Target, an antibiotic biosynthesis monooxygenase from Enterobacterales: MSEIKVVALIKAMPEHRAAVDKAVRAMVAPSRSEPGCIQYDLHEEQGHPGAFVFIERWTSEQALKEHMAMSYHDAFLAELEGKLVSLEVKKLTQL

Starting binder, a nanobody (VHH): QVQLQESGGGLVQAGGSLRLSCAVSGSDISYFRVGWYRQAPGKQREFVASIRSPGSTKYRDSVKGRFTISRDNAKNTVYLQMNSLKPEDTAVYYCNALNLESGSNIIMQLYWGQGTQVTVSS

Modelled complex:
């Protein structure tokens, strides 16, 4: 089973930047504690305050599915409702 | 490509009712969490209501009991029934949809509609 590589791109509305910042930071420790998590690294795009990027690696599709089903993941999405310009989560194939 | 189109806004007297529609094209709404949000001039955009499969709903406290969100999967449309409208409900109302695909394809993307104006006169 090959690893699942994911990038998550989250752009906060300017007036909600601090709340989104807090929410994305709160995801790091619990996500890294999941047995199926290989990598879960939070970034902010240089020169673009409030444009957050997660770089993630998971052991399997099932591991990613379990992550997305966690109650703290639901709480994260609920906290972000109405505060984002954009949200995009993509699975990647390494060339 | 997924597109959202709001309709049903307009001018109404306080105490009146409106029904907003959010028609989704390009995908099945059962794969989405669909929400209504509103923004008054000079205010932050705020959550109003959301619905997702299998029919779980959430509401902003100030609209509970007055607003009802519902979904018609056959028409691929989400509705917001707004009753007992107050002047403070005046805003541009937006729908958005967050793709919550299950199974082997886990791709999330947020889509916004263009908005529909609701004006409640006293």
């Amino acid at each position: 089973m090959s690893e699942i590589k994911v990038v998550a791109l989250i752009k906060a509305m300017p007036e909600h930047r601090a709340a989104v910042d807090k929410a994305v930071r709160a995801m790091v420790a619990p996500s890294r504690s999941e047995p199926g998590c290989i990598q879960y690294d939070l970034h902010e795009e240089q020169g673009h305050p409030g444009a957050f990027v997660f770089i993630e690696r998971w052991t399997s599709e099932q591991a990613l599915k379990e992550h997305m089903a966690m109650s703290y993941h639901d709480a994260f999405l609920a906290e972000l409702e109405g505060k984002l310009v954009s949200l995009e989560v993509k699975k990647l194939t390494q060339l | 490509q997924v597109q959202l189109q709001e309709s049903g806004g307009g001018l109404v007297q306080a105490g009146g009712s409106l029904r907003l529609s959010c028609a989704v094209s390009g995908s099945d709404i059962s794969y989405f969490r669909v929400g209504w949000y509103r923004q008054a001039p000079g205010k932050q955009r705020e959550f109003v209501a959301s619905i997702r499969s299998p029919g779980s709903t959430k509401y902003r406290d100030s609209v509970k009991g007055r607003f009802t969100i519902s979904r018609d999967n056959a028409k691929n449309t989400v509705y917001l029934q707004m009753n007992s409208l107050k002047p403070e409900d005046t805003a541009v109302y937006y729908c958005n949809a967050l793709n919550l695909e299950s199974g082997s394809n886990i791709i999330m993307q947020l889509y916004w509609g263009q908005g529909t104006q609701v004006t409640v006169s006293s």

The site centred on a target strand running from Val85 to Lys91. Beside it lay a hydrophobic patch formed by Val6, Leu87, Val89 and the helix residues Leu64, Met68 and Leu77, while nearby loops presented Met13 to Glu15, Glu81 and Gly82. Residues are numbered sequentially along each chain, not by an antibody scheme.

In the starting nanobody, CDR3 ran along that strand, with Met108 and Leu110 making backbone hydrogen bonds to target Val89 and Leu87. Arg33 in CDR1 formed a salt bridge with target Glu81, and framework residues rested against the target's loops. All structures and effects on binding described here were computed, not measured.

## Mutant 1

R33T+L98Y+S104Y+L110K made predicted affinity fall sharply. No reliable complex could be modelled, so only the old contacts offer clues. Binder Arg33 had paired with target Glu81, and binder Leu98 and Leu110 had lain against target leucines. Removing a salt bridge and putting a charge among hydrophobic side chains were both plausible costs, but their effects could not be separated.

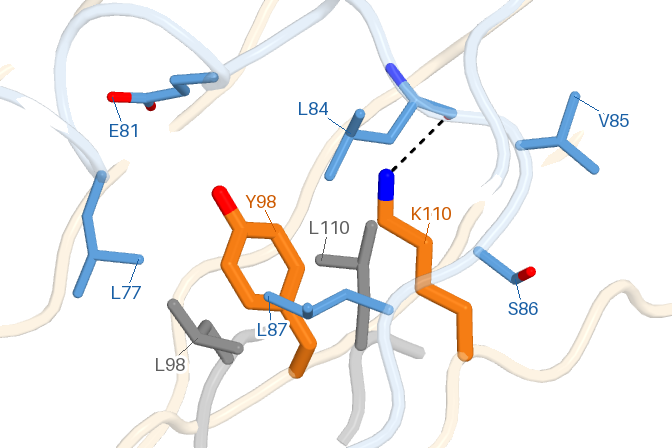
L110K and L98Y near target Leu77, Leu84 and Leu87, with old side chains in gray, new ones in orange and target residues in blue. Each close-up shows one of several predicted models, with close polar atoms joined by dashes; the description keeps to bonds found in a majority of the models.

## Mutant 2

With Q109K, predicted affinity rose, and this mutant became the working design. The CDR3 lysine lay against target Glu88 as the glutamine had, now placing a positive charge beside an acid, which probably helped. Elsewhere, binder Lys58 gained a salt bridge to target Glu81, while binder Tyr37 and Phe47 lost their packing on that residue.

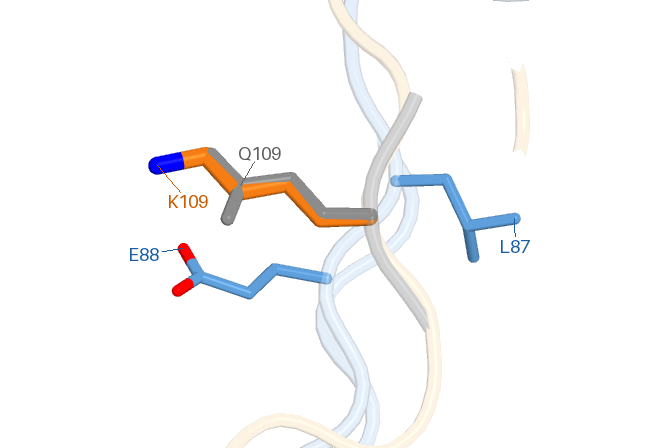
Q109K beside target Leu87 and Glu88.

## Mutant 3

M108L lowered predicted affinity. The leucine kept the backbone bond to target Val89 and the contact with Leu77, but touched target Met68 in place of Leu87. Binder Lys109 also gained a salt bridge to target Glu88, so the contacts did not readily explain the loss.

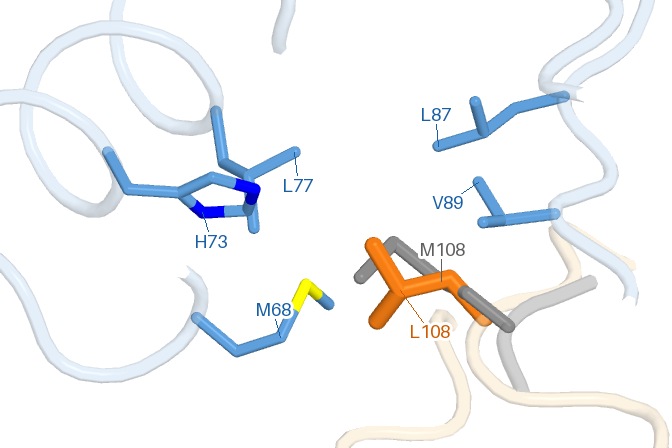
M108L among target Met68, Leu77, Leu87 and Val89.

## Mutant 4

Predicted affinity fell steeply for R33K+L100M+I107L+L110P, and the binder could not be placed with confidence. Binder Leu110 had packed against target Leu84, Ser86 and Leu87 and bonded to the Leu87 backbone. Proline lacks an amide hydrogen and fits poorly in a paired strand, making it the likeliest suspect among the four mutations.

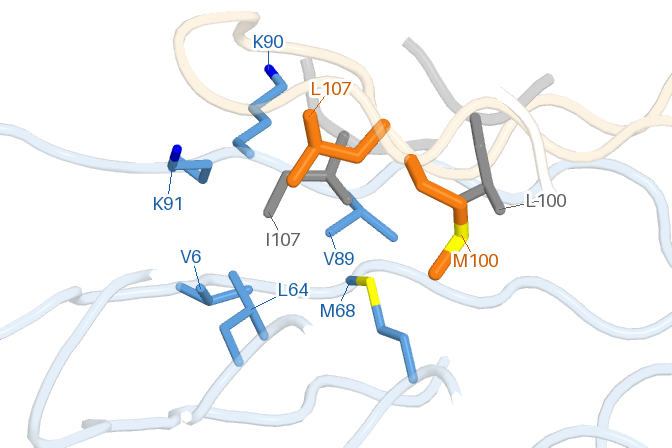
I107L and L100M near target Val6, Met68 and Val89.

## Mutant 5

S50D+S104E+N105E+I107P brought a large fall in predicted affinity. In CDR2, Ser50 had hydrogen-bonded to target Glu81, whereas aspartate set a like charge beside it. Binder Ile107 had covered target Val6, Met68, Val89 and Lys91, but proline only grazed Val89 and lost the backbone bond there. The bond from binder residue 105 to target Lys91 also disappeared. Both repulsion and broken strand pairing probably contributed.

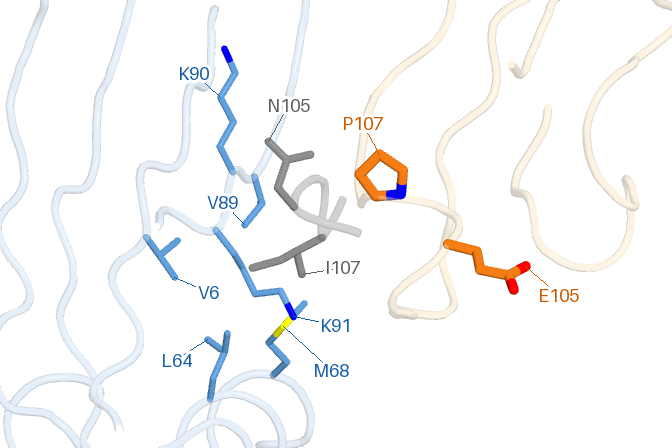
I107P and N105E near target Val6, Met68, Val89 and Lys91.

## Mutant 6

S50G+G103T+I107L+M108L raised predicted affinity, and all four mutations joined Q109K in the working design. Binder Leu107 kept the isoleucine's contacts and also reached target Leu64, while binder Leu108 lay against target Met68, Leu77 and Val89. In the binder, Gly50 gave up the hydrogen bond to target Glu81, Thr103 made no lasting contact, and Ser104 gained a backbone hydrogen bond to target Lys91.

Fuller coverage of the hydrophobic patch is a reasonable explanation, though no single mutation can be credited. M108L had been unfavorable alone, so the others either outweighed it or changed its setting.

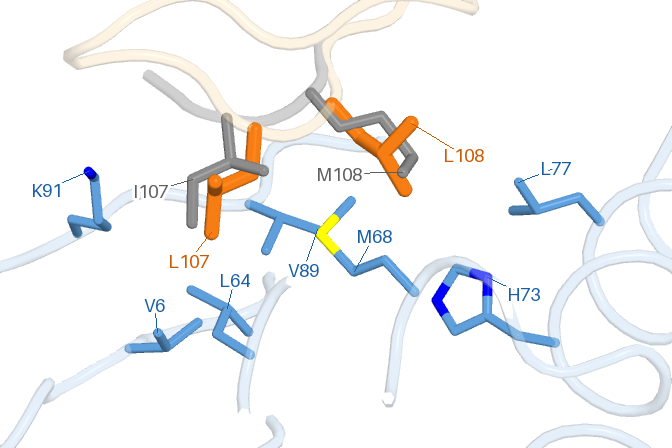
I107L and M108L against target Val6, Leu64, Met68, Leu77 and Val89.

## Mutant 7

For R33I+I106V+L108N+K109Q, predicted affinity dropped far below that of the working design. Binder Asn108 held its backbone bond but lost the leucine's hydrophobic packing. Binder Gln109 lost the salt bridge that lysine by then made with target Glu88, and binder Ile33 could not replace the arginine's hydrogen bond to the target Leu77 backbone. The unchanged binder Leu107 also shed contacts, suggesting that this stretch of CDR3 had loosened.

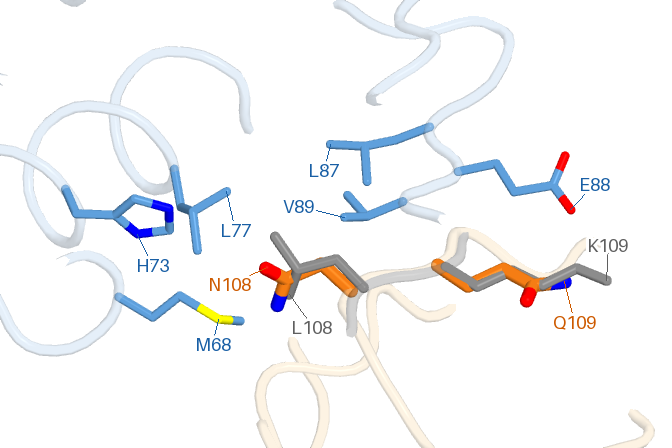
L108N and K109Q near target Met68, Leu77, Glu88 and Val89.

## Mutant 8

I106V alone left predicted affinity about the same and was not kept. The CDR3 isoleucine had only brushed target Glu88, Val89 and Lys90, and the valine brushed Val89. Losing one carbon from so lightly engaged a side chain seemed to matter little, which pointed to the other mutations as the trouble in mutant 7.

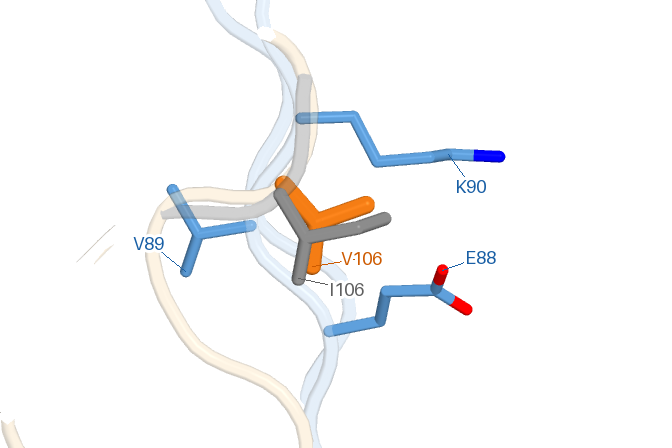
I106V beside target Glu88, Val89 and Lys90.

## Mutant 9

G50S+K58R+N105Y+L107F cut predicted affinity heavily. Binder Ser50 and Arg58 made a hydrogen bond and a salt bridge to target Glu81, and binder Tyr105 paired with the backbone of target Lys91. However, binder Phe107 no longer reached target Val6 or Leu64, and binder Leu108 came away from target Leu77. The rigid ring may have fitted the patch poorly, and the added polar contacts evidently did not compensate.

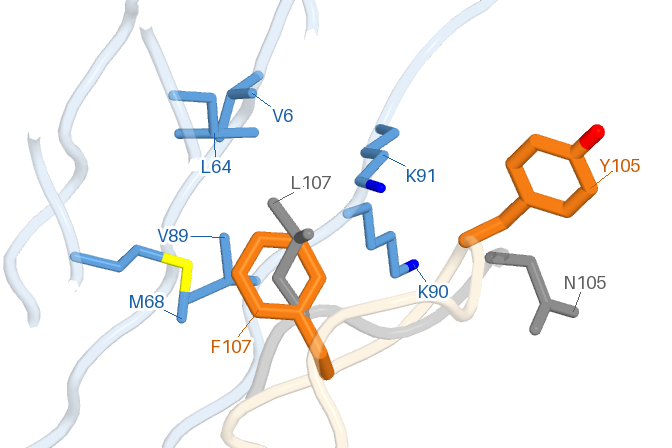
L107F and N105Y near target Val6, Leu64, Met68 and Lys91.

## Mutant 10

Predicted affinity fell with S104D+I106V+L107I+L108Y. Binder Asp104 lost the hydrogen bond to target Lys91, and returning to isoleucine at binder position 107 gave up target Leu64. Binder Tyr108 added a contact with target His73. Since I106V had been neutral alone, the cost probably lay among the other three.

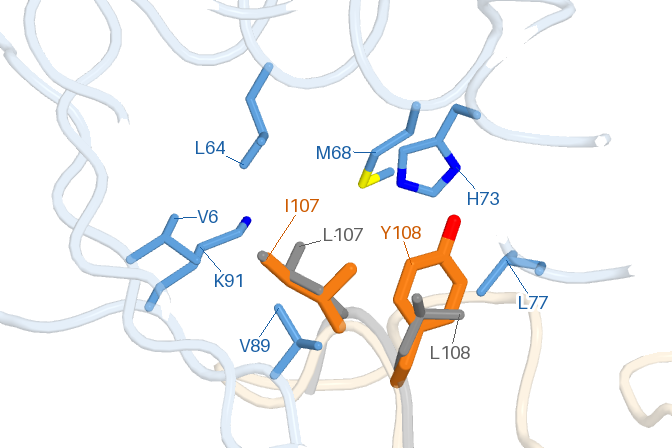
L107I and L108Y among target Leu64, Met68, His73 and Leu77.

## Mutant 11

R33H+K58R+K109W+L110Y sent predicted affinity down sharply. The modelling gave no dependable arrangement of the two chains. Tryptophan removed the binder charge that had paired with target Glu88, and tyrosine put a bulky ring where leucine had fitted against target Ser86 and Leu87. Either could have disturbed the strand pairing, and losing binder Arg33 may have added to the cost.

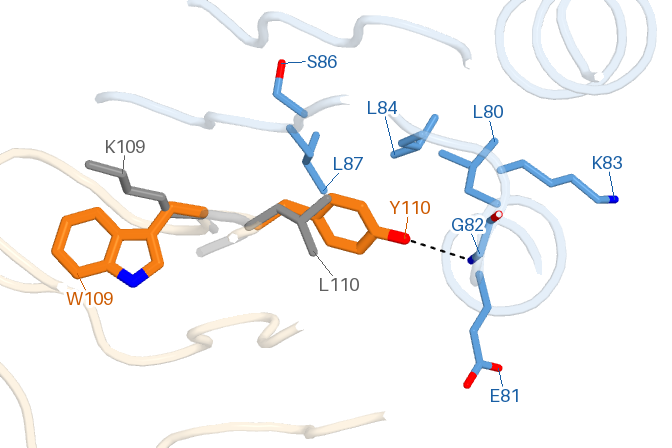
L110Y and K109W near target Leu84, Ser86 and Leu87.

## Mutant 12

A large fall in predicted affinity followed K58R+S104Y+L107F+L110E, again with no trustworthy model of the complex. Glutamate introduced a charge where binder Leu110 had met target Leu87, and phenylalanine replaced the leucine that reached target Val6 and Leu64. Both were plausible mismatches, though neither was tested alone.

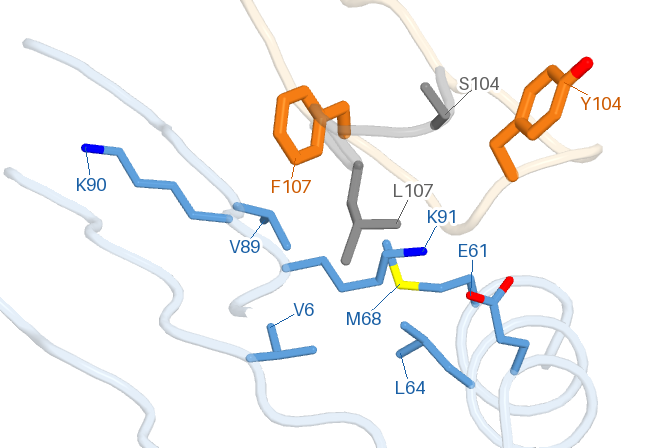
L107F and S104Y near target Val6, Leu64, Met68 and Lys91.

## Mutant 13

N105G reduced predicted affinity. The CDR3 asparagine had only skimmed target Lys90 and Lys91. Glycine made a backbone bond to that same Lys91, but binder Ser104 lost its own bond there, and binder Arg33 stopped packing on target Glu81. Glycine's flexibility may also have made the loop more costly to order.

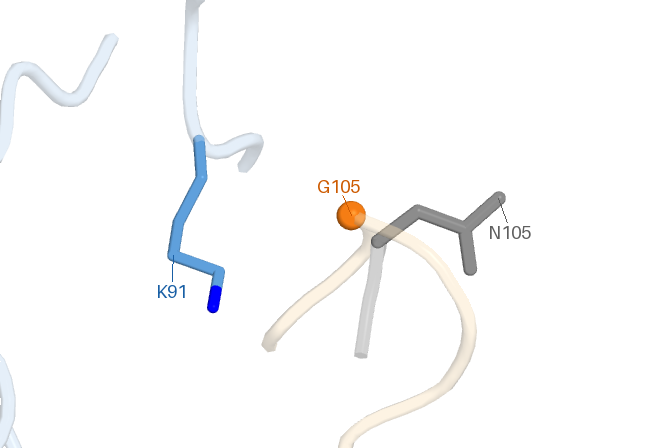
N105G beside target Lys91.

## Mutant 14

With L108Y alone, predicted affinity fell. The tyrosine retained the contacts with target Met68, Leu77 and Val89, kept the backbone bond and added target His73, so the contacts did not account for the result. A large ring with a polar hydroxyl may suit this patch less well than an aliphatic chain, even while touching more of it.

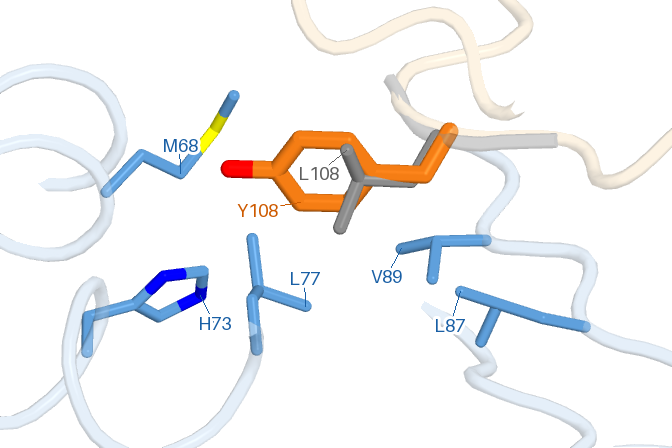
L108Y among target Met68, His73, Leu77 and Val89.

## Mutant 15

S53G made no appreciable difference to predicted affinity and was not carried forward. Neither serine nor glycine at this CDR2 position made a persistent contact with the target, consistent with a place outside the interface.

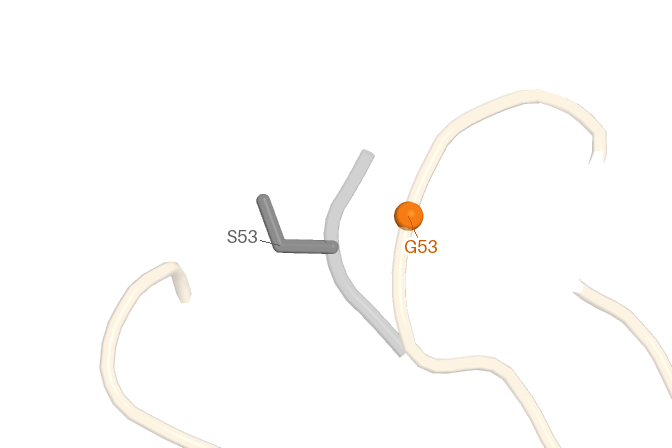
S53G, with no target residue near enough to be drawn.

## Mutant 16

Predicted affinity declined with R52W. In CDR2, Arg52 had formed a salt bridge with target Glu81, and tryptophan lay against the same residue without offering a countercharge. Binder Arg33 also lost its contacts with target Leu77 and Glu81. The cost probably reflected disruption of both arginines' interactions.

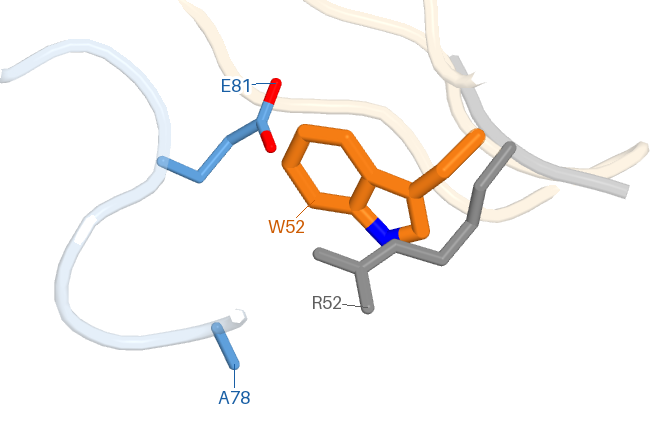
R52W near target Ala78 and Glu81.

## Mutant 17

R52Y+N105R+L108R+L110I lowered predicted affinity. As with tryptophan, tyrosine at binder position 52 lost the salt bridge to target Glu81, and binder Arg33 lost its contacts. Binder Arg108 kept its backbone bond but no longer packed on target Leu77. Binder Ile110 preserved both packing and backbone pairing with target Leu87, suggesting that an aliphatic replacement there was easier to accommodate than the others tried.

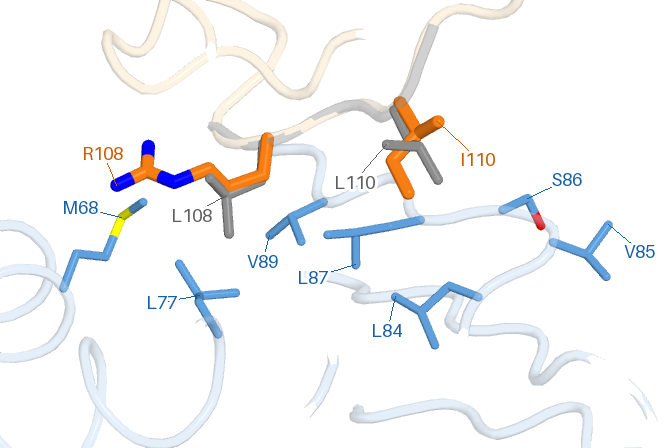
L108R and L110I near target Met68, Leu77, Leu84 and Leu87.

## Mutant 18

After K109H, predicted affinity was essentially unchanged, and the working design kept lysine. Histidine still lay against target Glu88 but made no salt bridge. A full charge pair therefore seemed dispensable here, at least with this polar ring in its place.

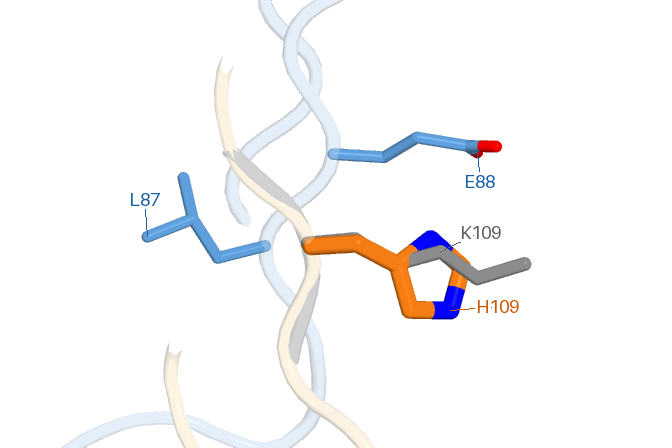
K109H beside target Leu87 and Glu88.

## Mutant 19

K109A caused a steep fall in predicted affinity. Alanine scarcely reached target Leu87 and Glu88, losing the packing as well as the salt bridge. Set beside histidine, this suggested that side-chain contact with target Glu88 mattered more than the charge pair. Reach was probably not everything, since the original glutamine had also packed there and lysine had improved on it.

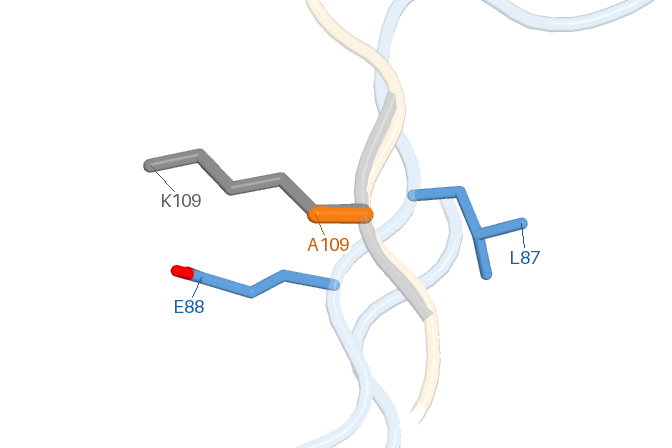
K109A beside target Leu87 and Glu88.

## The resulting design

The best design overall was mutant 6, carrying S50G+G103T+I107L+M108L+Q109K relative to the start: QVQLQESGGGLVQAGGSLRLSCAVSGSDISYFRVGWYRQAPGKQREFVAGIRSPGSTKYRDSVKGRFTISRDNAKNTVYLQMNSLKPEDTAVYYCNALNLESTSNILLKLYWGQGTQVTVSS

Its predicted affinity was far above that of the starting nanobody, and its interface was modelled with confidence.

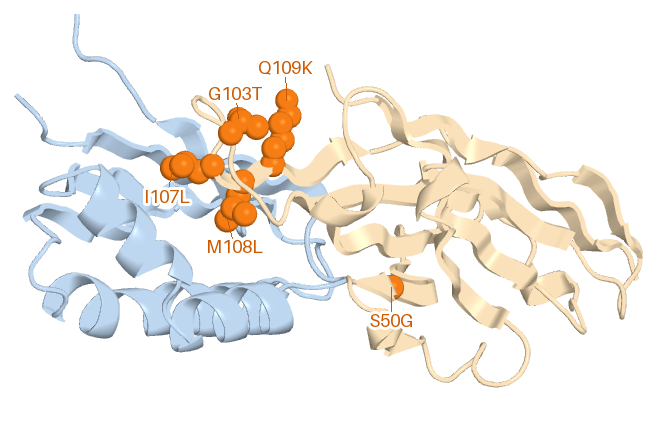
The whole final complex, with the target in pale blue, the binder in pale orange and side chains that differ from the start as orange spheres.

## What the predictions favored

The core of the modelled interface was binder residues 107 to 110, paired through their backbone with target Val89 and Leu87. The predictions favored medium-sized aliphatic side chains on this stretch: Leu107 reaching target Val6 and Leu64, leucine or methionine at 108 depending on the accompanying mutations, and Leu110 against target Leu87. At binder position 109, they favored lysine or histidine lying along target Glu88.

Around that core, the preferred design kept binder Arg33 and Arg52 beside target Glu81, with framework Tyr37, Gln44, Phe47 and Trp112 against the target's loops, although those four were never varied. Binder positions 53 and 106 tolerated small changes.

Among single binder mutations, the predictions argued against alanine at 109, tyrosine at 108, tryptophan at 52 and glycine at 105. With less certainty, because the evidence came from combined mutations, they also disfavored proline in the paired strand, an acid facing target Glu81, and polar, charged or aromatic side chains at binder positions 107, 108 and 110.